The binder, an antibody Fv, covers a surface of the molybdopterin synthase sulfur carrier subunit from Actinomycetota that combines partly hydrophobic strands, helices bearing arginines, and the C-terminal tail that ends in two glycines.

The target sequence is: MTVSVRLFAAARAAAGVGEVQVDPGSLVTILHALESDYPSLAEVLPRCSYLVDGVAVHGDLDEVMVSDGLELDVLPPFAGG

The starting heavy chain (HC) and light chain (LC) variable domains are: VH: QITLKESGPTLVKPTQTLTLTCTFSGFSDSVIDVLDSWIRQPPGKALEWLASILWKDSKLYNPSLKSRLTVTKDTSKNQVVLTMTNMDPVDTATYYCARADEDDLNYWGQGTLVTVSS VL: DIQMTQSPSSLSTSVGDRVTITCRASQDINDVLAWYQQKPGKAPKLLIYDADTLASGVASRFSGSGSGTDFTFTISSLQPEDVATYFCQQNADPPYTFGQGTKLEIK

Structure prediction before any mutation:
Amino acid sequence: MTVSVRLFAAARAAAGVGEVQVDPGSLVTILHALESDYPSLAEVLPRCSYLVDGVAVHGDLDEVMVSDGLELDVLPPFAGG
Amino acid sequence: QITLKESGPTLVKPTQTLTLTCTFSGFSDSVIDVLDSWIRQPPGKALEWLASILWKDSKLYNPSLKSRLTVTKDTSKNQVVLTMTNMDPVDTATYYCARADEDDLNYWGQGTLVTVSS
Amino acid sequence: DIQMTQSPSSLSTSVGDRVTITCRASQDINDVLAWYQQKPGKAPKLLIYDADTLASGVASRFSGSGSGTDFTFTISSLQPEDVATYFCQQNADPPYTFGQGTKLEIK
């Protein structure tokens, strides 16, 4: 039971990996798990945008559920690193 | 050094499909994860973001235009292609491609004016 | 969508003067705000990202500040080559949106 997380640009550099597997849950829970496993992401993730199975996420992240088998993309900001 | 060049038609008739290609060149463009974007600017108006794509298949579209836009990457040619269907005179604008990389740099092409007119 | 409102829409001042341009976001964007310079007939050039971080190779007279919804761009001492239009942009939450621009001229 996993969510595939793809990390790009600054997030990939901070984590040192481009893809990881995490447990399903709310987006906030998943981001906390990523920060626990990769502490350097704590400074990067707040500046990122997120896609859940290719669909951009807006609004309250703790109301976004990422189910088993879905893909989470962590995208860099449009400008800057 | 990275350079970006937009190419495609400069005159399009209403209802036609616009296809623009952004070609990237430069020895230092081996950056692993870059965000490539298309932005347009109607004459005398604000910039409008259209779409973004990462080197792979992660894509974002401006929701107001999503049904008309397709963005793709061809890694073998170092190109990003924008397709916009059902062009209208209000779509007349300068179209830019841009790239953001890990080094906090943001590169823009020179832009190409696309005029939509009968 | 997050709307960006810039002020003023145009500004005319003298070489050596301090220039201040403001930008307001319709929602909290933390510090994920960029400032661009655009000269006539040219593409935009990134000056500042993350509200206050100077892009590589950009002159130190340019600076930015702010967080949340209110942001300020400053040129500490205006130079002749700074005649341009300046735009803010929020770039954390798609659709990425731009301010309408501030046209800067020298008297």

Nothing here is measured: the structures are predictions, and each mutation's effect comes from comparing computed interfaces. Numbering runs sequentially along each chain. Binder residues carry HC or LC, and residues without a chain label belong to the target.

Round 1 tries LC p.Asn30Ile in CDR-L1, and computed binding stays about level. The asparagine only grazes target Pro46, whereas isoleucine rests against it, and LC Asn91 picks up a contact with Pro77. An aliphatic side chain suits a proline ring, but this extra packing apparently counts for little, and the starting sequence remains the working design.

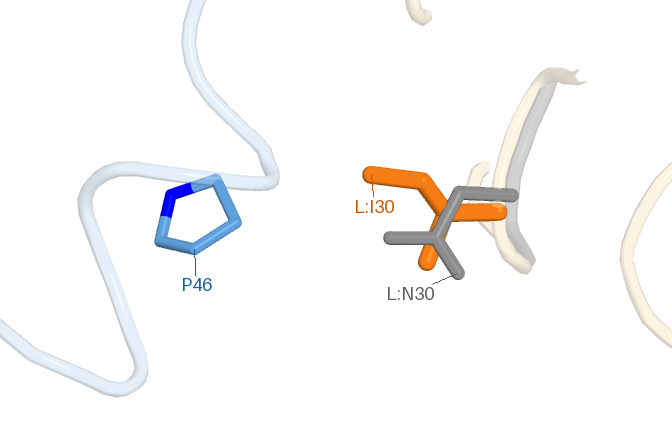
LC p.Asn30Ile is shown beside target Pro46, with the old side chain in gray, the new one in orange and the target in blue. The close-ups each come from a single predicted structure, whose polar contacts are dashed; only those that persist from model to model count as bonds in the text.

In round 2, HC p.Asp33Val in CDR-H1 is predicted to bind far more weakly. The aspartate forms a salt bridge with Arg12, lies against Ala9 and hydrogen-bonds to the Ala9 backbone. Valine can supply neither polar interaction, which is the likely cause, although the variant cannot be placed reliably enough to read its contacts. The aspartate stays.

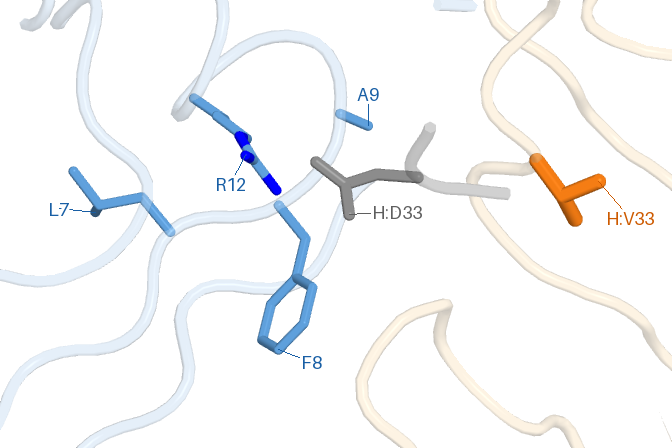
HC p.Asp33Val is laid onto the earlier design's pose, near target Leu7, Phe8, Ala9 and Arg12.

Round 3, LC p.Ala34Val in CDR-L1, makes no appreciable difference to predicted binding. Alanine and valine both sit at the fringe of Ala79 in the target's tail, so the added bulk finds no real partner. The mutation is set aside.

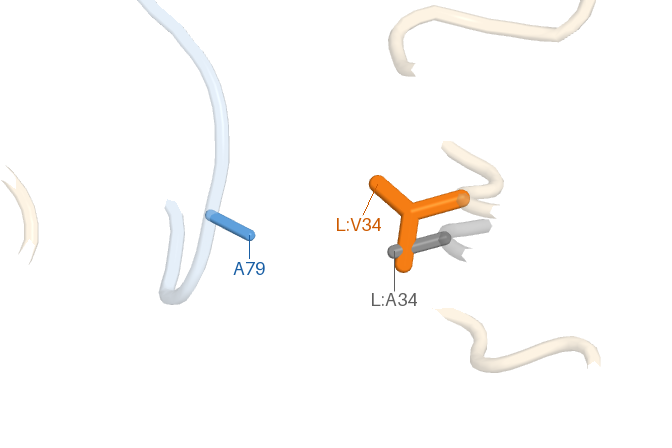
LC p.Ala34Val is shown with target Ala79.

With LC p.Ala92Lys in round 4, computed binding goes up sharply. This CDR-L3 alanine hardly reaches Cys48 and Ser49, but lysine lies along Arg47 and hydrogen-bonds to the Cys48 backbone. Lysine beside arginine looks unpromising by charge, yet its methylenes can pack while its amine donates to a carbonyl.

The pose also shifts. Target Phe78 leaves HC Ser37 and HC Ile39 for HC Leu35 and HC Leu54, the latter gives up Pro76, and HC Ser37 bonds to the Gly81 backbone. The gain may reflect both the local contacts and this reseating of the tail. The lysine enters the working design.

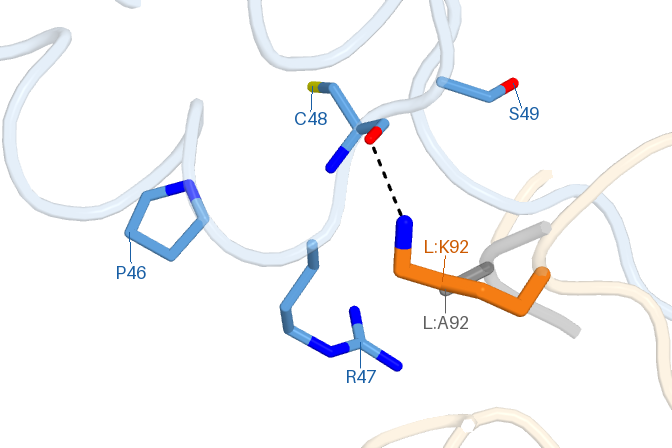
LC p.Ala92Lys is shown with target Pro46, Arg47, Cys48 and Ser49.

Round 5 brings HC p.Asp33Lys, which is expected to hurt badly. The salt bridge and the Ala9 contacts give way to a positive charge close to Arg12, and LC Asn91 loses its hydrogen bond to the Phe78 backbone. Repulsion probably contributes, but since neutral valine also fares badly, loss of the carboxylate is the simpler shared explanation. The working design is unchanged.

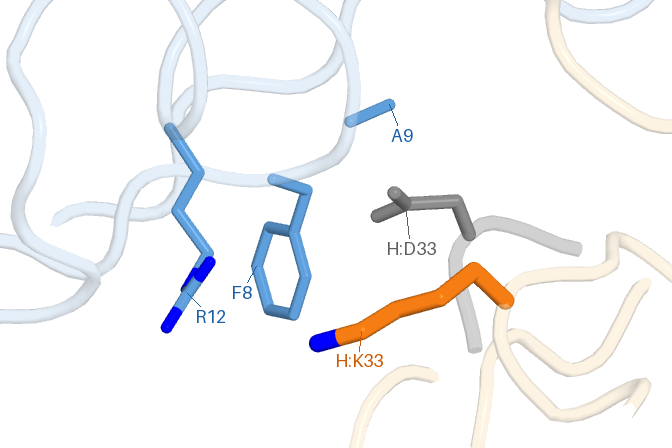
HC p.Asp33Lys is shown with target Phe8, Ala9 and Arg12.

Computed binding goes down steeply with LC p.Lys92Ile in round 6. The Arg47 packing and the bond to Cys48 disappear, leaving a hydrogen bond from the isoleucine's backbone to Ser49. The pose shifts, returning Phe78 to HC Ser37 and HC Ile39, and the heavy chain loses hydrogen bonds to the backbone at Ala79 and Gly81. A shorter, branched hydrocarbon seems unable to stand in for lysine, which is retained.

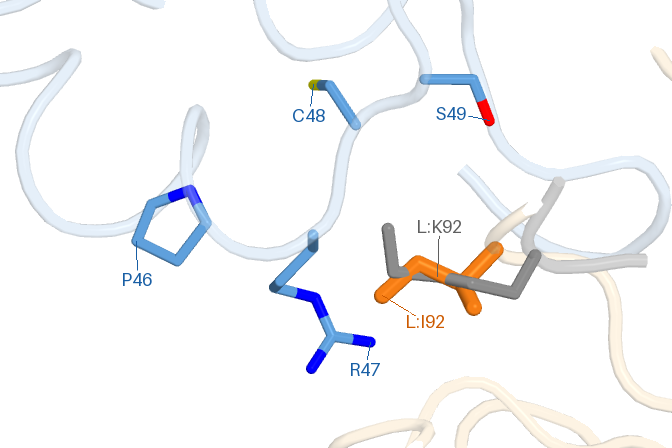
LC p.Lys92Ile is shown along the target stretch from Pro46 to Ser49.

Round 7 tests HC p.Leu35Met in CDR-H1, and predicted binding is essentially unchanged. Methionine keeps the contact with Phe78 but drops the one with Gly81. Elsewhere, HC Lys56 gains a salt bridge to Glu19, and HC Ser58 trades its hydrogen bond to Arg6 for packing against Phe8. Either hydrophobic side chain appears adequate beside Phe78, and leucine stays.

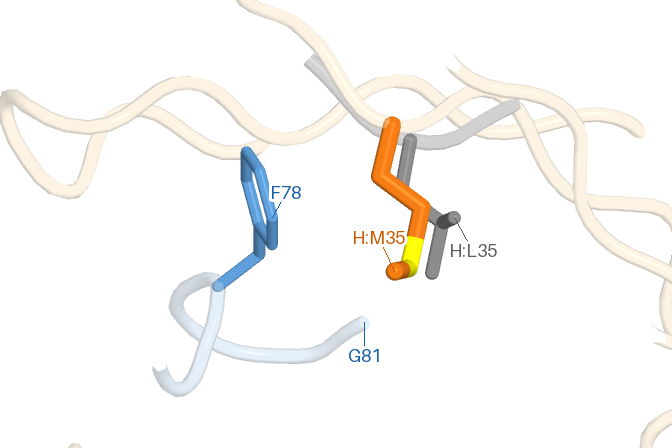
HC p.Leu35Met is shown with target Phe78 and Gly81.

LC p.Tyr96Pro, in round 8, is expected to hurt. This CDR-L3 tyrosine touches Phe78 in the starting complex but has no consistent target partner in the working design. Proline merely brushes Gly81, while LC Pro94 gains a contact with Ser49. These contacts do not explain the decline; proline may constrain the loop or remove support that the aromatic ring gives within the Fv. It is not carried forward.

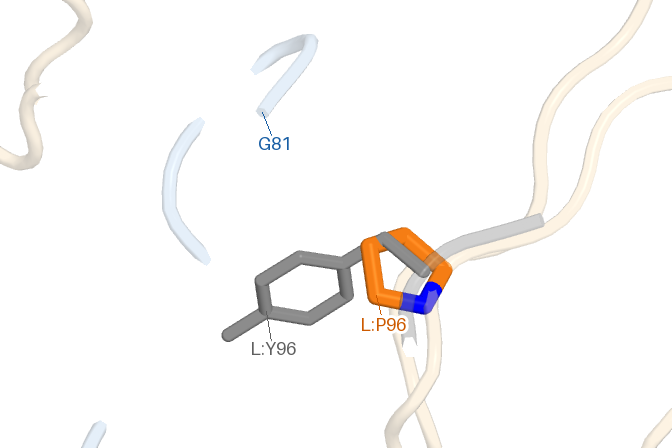
LC p.Tyr96Pro is shown with target Gly81.

The round 9 variant, LC p.Lys92Glu, is predicted to bind much more weakly. Glutamate might seem a natural partner for Arg47, but it forms no salt bridge and only skims Pro46, Cys48 and Ser49. The pose moves much as it does with isoleucine, losing the same bonds to Ala79 and Gly81. Alanine, isoleucine and glutamate all lack a side-chain donor for the Cys48 backbone, which suggests that lysine's reach and amine matter together. Lysine keeps its place.

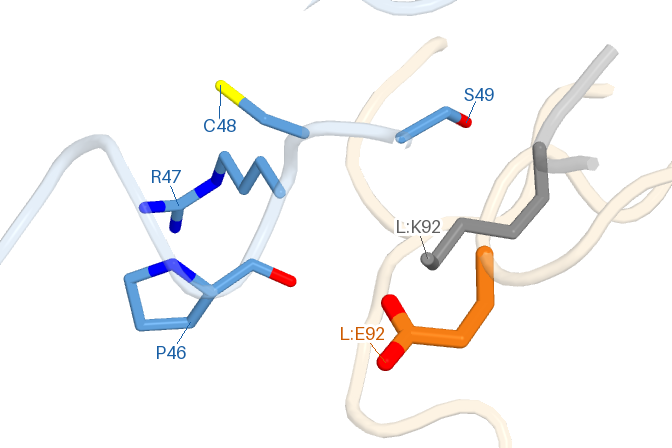
LC p.Lys92Glu is shown with target Pro46, Arg47, Cys48 and Ser49.

Round 10 makes HC p.Leu54Ala in CDR-H2, and computed binding goes down by a wide margin. Leucine spans Phe8 and Leu75 on the strands and Phe78 on the tail, whereas alanine reaches only Phe8. The pose shifts, and although CDR-H1 gains packing against Arg12, HC Asp33 loses its hydrogen bond to Ala9 and HC Glu102 loses its packing there. The leucine probably fills a hydrophobic junction that positions the neighbouring loops, and it is kept.

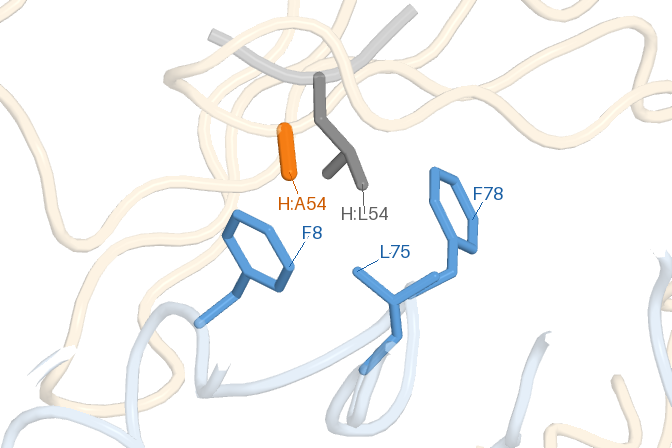
HC p.Leu54Ala is shown with target Phe8, Leu75 and Phe78.

In round 11, HC p.Ser58Ile in CDR-H2 is expected to help. Serine hydrogen-bonds to Arg6 and Asp73; isoleucine instead settles against Phe8 and Leu75, while HC Leu54 relinquishes Leu75. Arg6 finds a new polar partner in a salt bridge with HC Asp57. Covering nonpolar strand surface while keeping the arginine paired plausibly outweighs the lost hydrogen bonds. This mutation joins LC Lys92 in the working design.

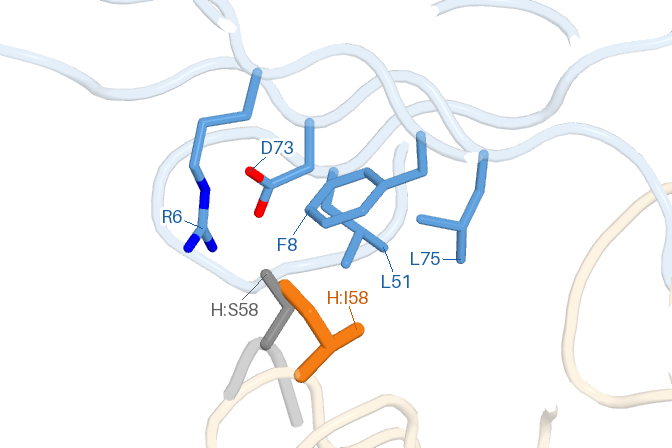
HC p.Ser58Ile is shown with target Arg6, Phe8, Leu51, Asp73 and Leu75.

Round 12 introduces LC p.Asn91Tyr in CDR-L3, with computed binding holding steady. Asparagine makes a hydrogen bond to the Phe78 backbone, whereas tyrosine spreads along the tail from Pro77 to Gly80. The broader packing seems only to compensate for the lost bond, and asparagine remains.

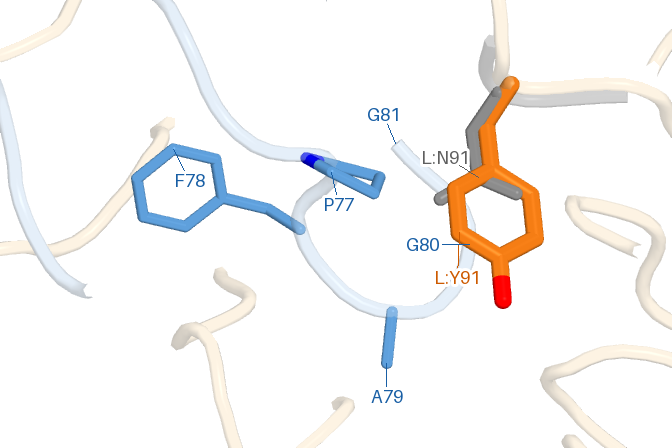
LC p.Asn91Tyr is shown with the target tail from Pro77 to Gly81.

HC p.Asp103Ile, the CDR-H3 mutation of round 13, is expected neither to help nor to hurt. Both side chains make only glancing contact with Ala79. HC Leu35 loses its packing with Gly81 and HC Glu102 its packing with Phe78, without evident cost. The charge at this position appears dispensable, but the mutation is not adopted.

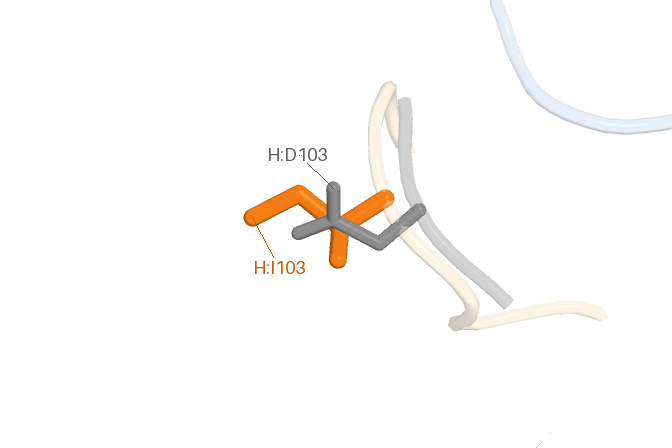
HC p.Asp103Ile is shown with no target residue near enough to be drawn.

In round 14, LC p.Asp93Tyr in CDR-L3 is predicted to bind more weakly. Neither residue engages the target much: aspartate lies at the edge of Ser49 and His58, tyrosine at the edge of Ser49 and Val57. The pose shifts, however, moving Phe78 from HC Leu54 toward HC Ser37, HC Ile39 and HC Trp49, and separating HC Ile58 from Leu75. The cost may therefore be indirect, through a seating of the tail that resembles the starting one. Aspartate stays.

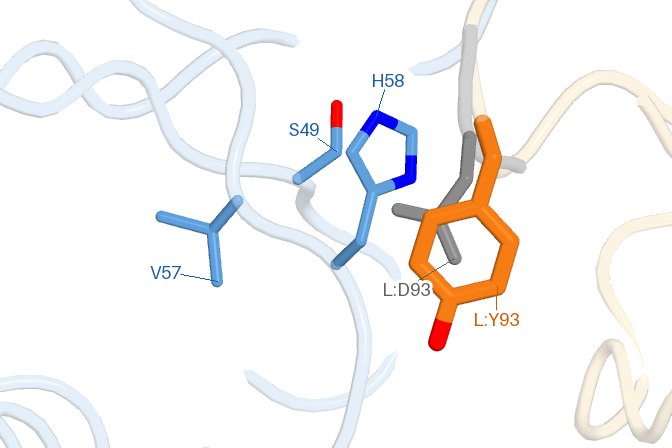
LC p.Asp93Tyr is shown with target Ser49, Val57 and His58.

Round 15 tries HC p.Asp33Ile, and computed binding goes down heavily. The Arg12 salt bridge and Ala9 packing vanish, and isoleucine finds no lasting contact of its own. CDR-H2 is disturbed too, with HC Leu54 exchanging Phe8 and Phe78 for Leu75 and HC Asp57 losing Arg6. Taken with valine and lysine, this points to a need for the acidic side chain, which the working design retains.

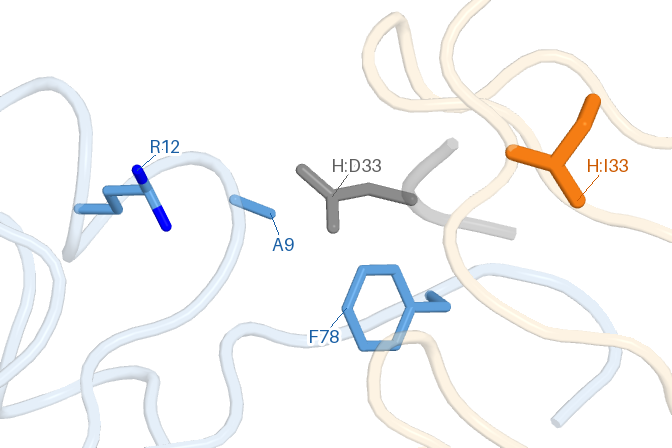
HC p.Asp33Ile is shown with target Ala9, Arg12 and Phe78.

For round 16, HC p.Glu102Leu in CDR-H3 is expected to hurt. Glutamate contacts Ala9, Ala10, Pro76 and Phe78 and hydrogen-bonds to the Ala10 backbone. Leucine keeps only Ala9, and LC Tyr36 and LC Gln89 lose their hold on Gly80. The position seems to suit a long side chain with a polar tip, so glutamate remains.

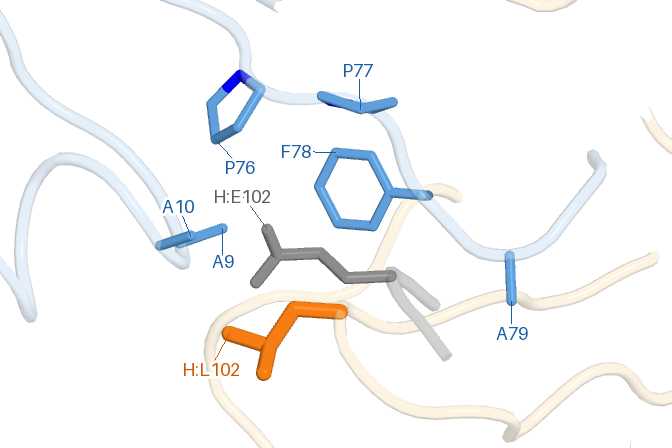
HC p.Glu102Leu is shown with target Ala9, Ala10 and the stretch from Pro76 to Ala79.

With HC p.Trp55Asn in round 17, the design is predicted to bind more tightly. This CDR-H2 tryptophan leans on Phe8, which asparagine scarcely reaches, so the local contact does not explain the gain. Nearby, HC Asp33 now packs against Phe8 and Phe78, and HC Ile32 against Arg12. In exchange, HC Ile58 loses Leu75, and CDR-H3 loses hydrogen bonds to Ala10 and Ala79. Removing the bulky indole may let CDR-H1 fit more closely. The mutation is kept.

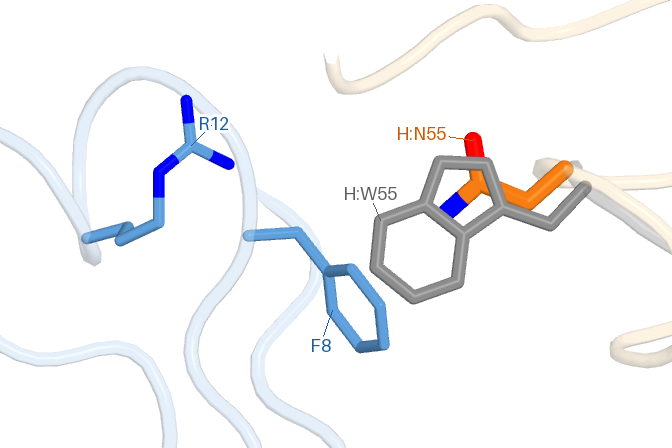
HC p.Trp55Asn is shown with target Phe8 and Arg12.

The best design overall carries LC p.Ala92Lys, HC p.Ser58Ile and HC p.Trp55Asn. Its interface is confidently modelled, and it is predicted to bind far more tightly than the start.

Its sequence is: VH: QITLKESGPTLVKPTQTLTLTCTFSGFSDSVIDVLDSWIRQPPGKALEWLASILNKDIKLYNPSLKSRLTVTKDTSKNQVVLTMTNMDPVDTATYYCARADEDDLNYWGQGTLVTVSS VL: DIQMTQSPSSLSTSVGDRVTITCRASQDINDVLAWYQQKPGKAPKLLIYDADTLASGVASRFSGSGSGTDFTFTISSLQPEDVATYFCQQNKDPPYTFGQGTKLEIK

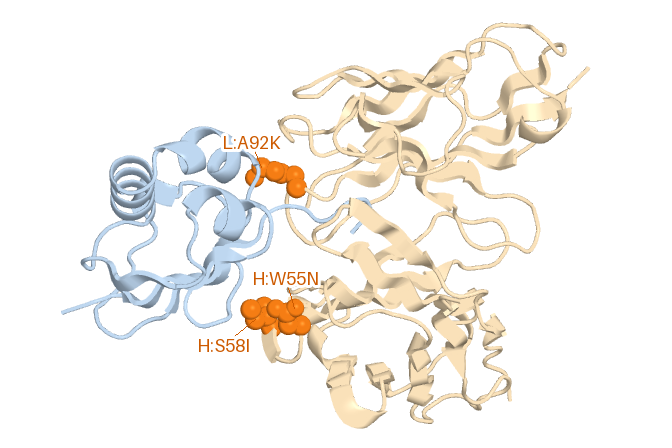
The whole final complex is shown with the target in pale blue, the binder in pale orange and the side chains that differ from the start as orange spheres.

The predictions favor a binder with two polar anchors around a hydrophobic centre. One anchor is HC Asp33, whose carboxylate pairs with Arg12 and the Ala9 backbone, supported by HC Glu102, which also bridges to Arg12 in the final model. The other is LC Lys92, long enough to lie along Arg47 and donate a hydrogen bond to the Cys48 backbone, while LC Asp31 and LC Asp50 meet that arginine's charge. In the centre, the preference is for substantial aliphatic side chains: leucine at HC 54 to span Phe8, Leu75 and Phe78, isoleucine at HC 58 against Phe8, and leucine or methionine at HC 35 beside Phe78. At HC 55, the smaller asparagine is favored over tryptophan.

The mutations to avoid, on these predictions, put a hydrophobic or positive residue at HC 33, take the long donor from LC 92, or shrink HC 54 to alanine. Leucine at HC 102, tyrosine at LC 93 and proline at LC 96 carry smaller but clear costs. Extra hydrophobic bulk at LC 30, LC 34, LC 91 or HC 103 is expected to bring no gain in binding, even where it adds contact.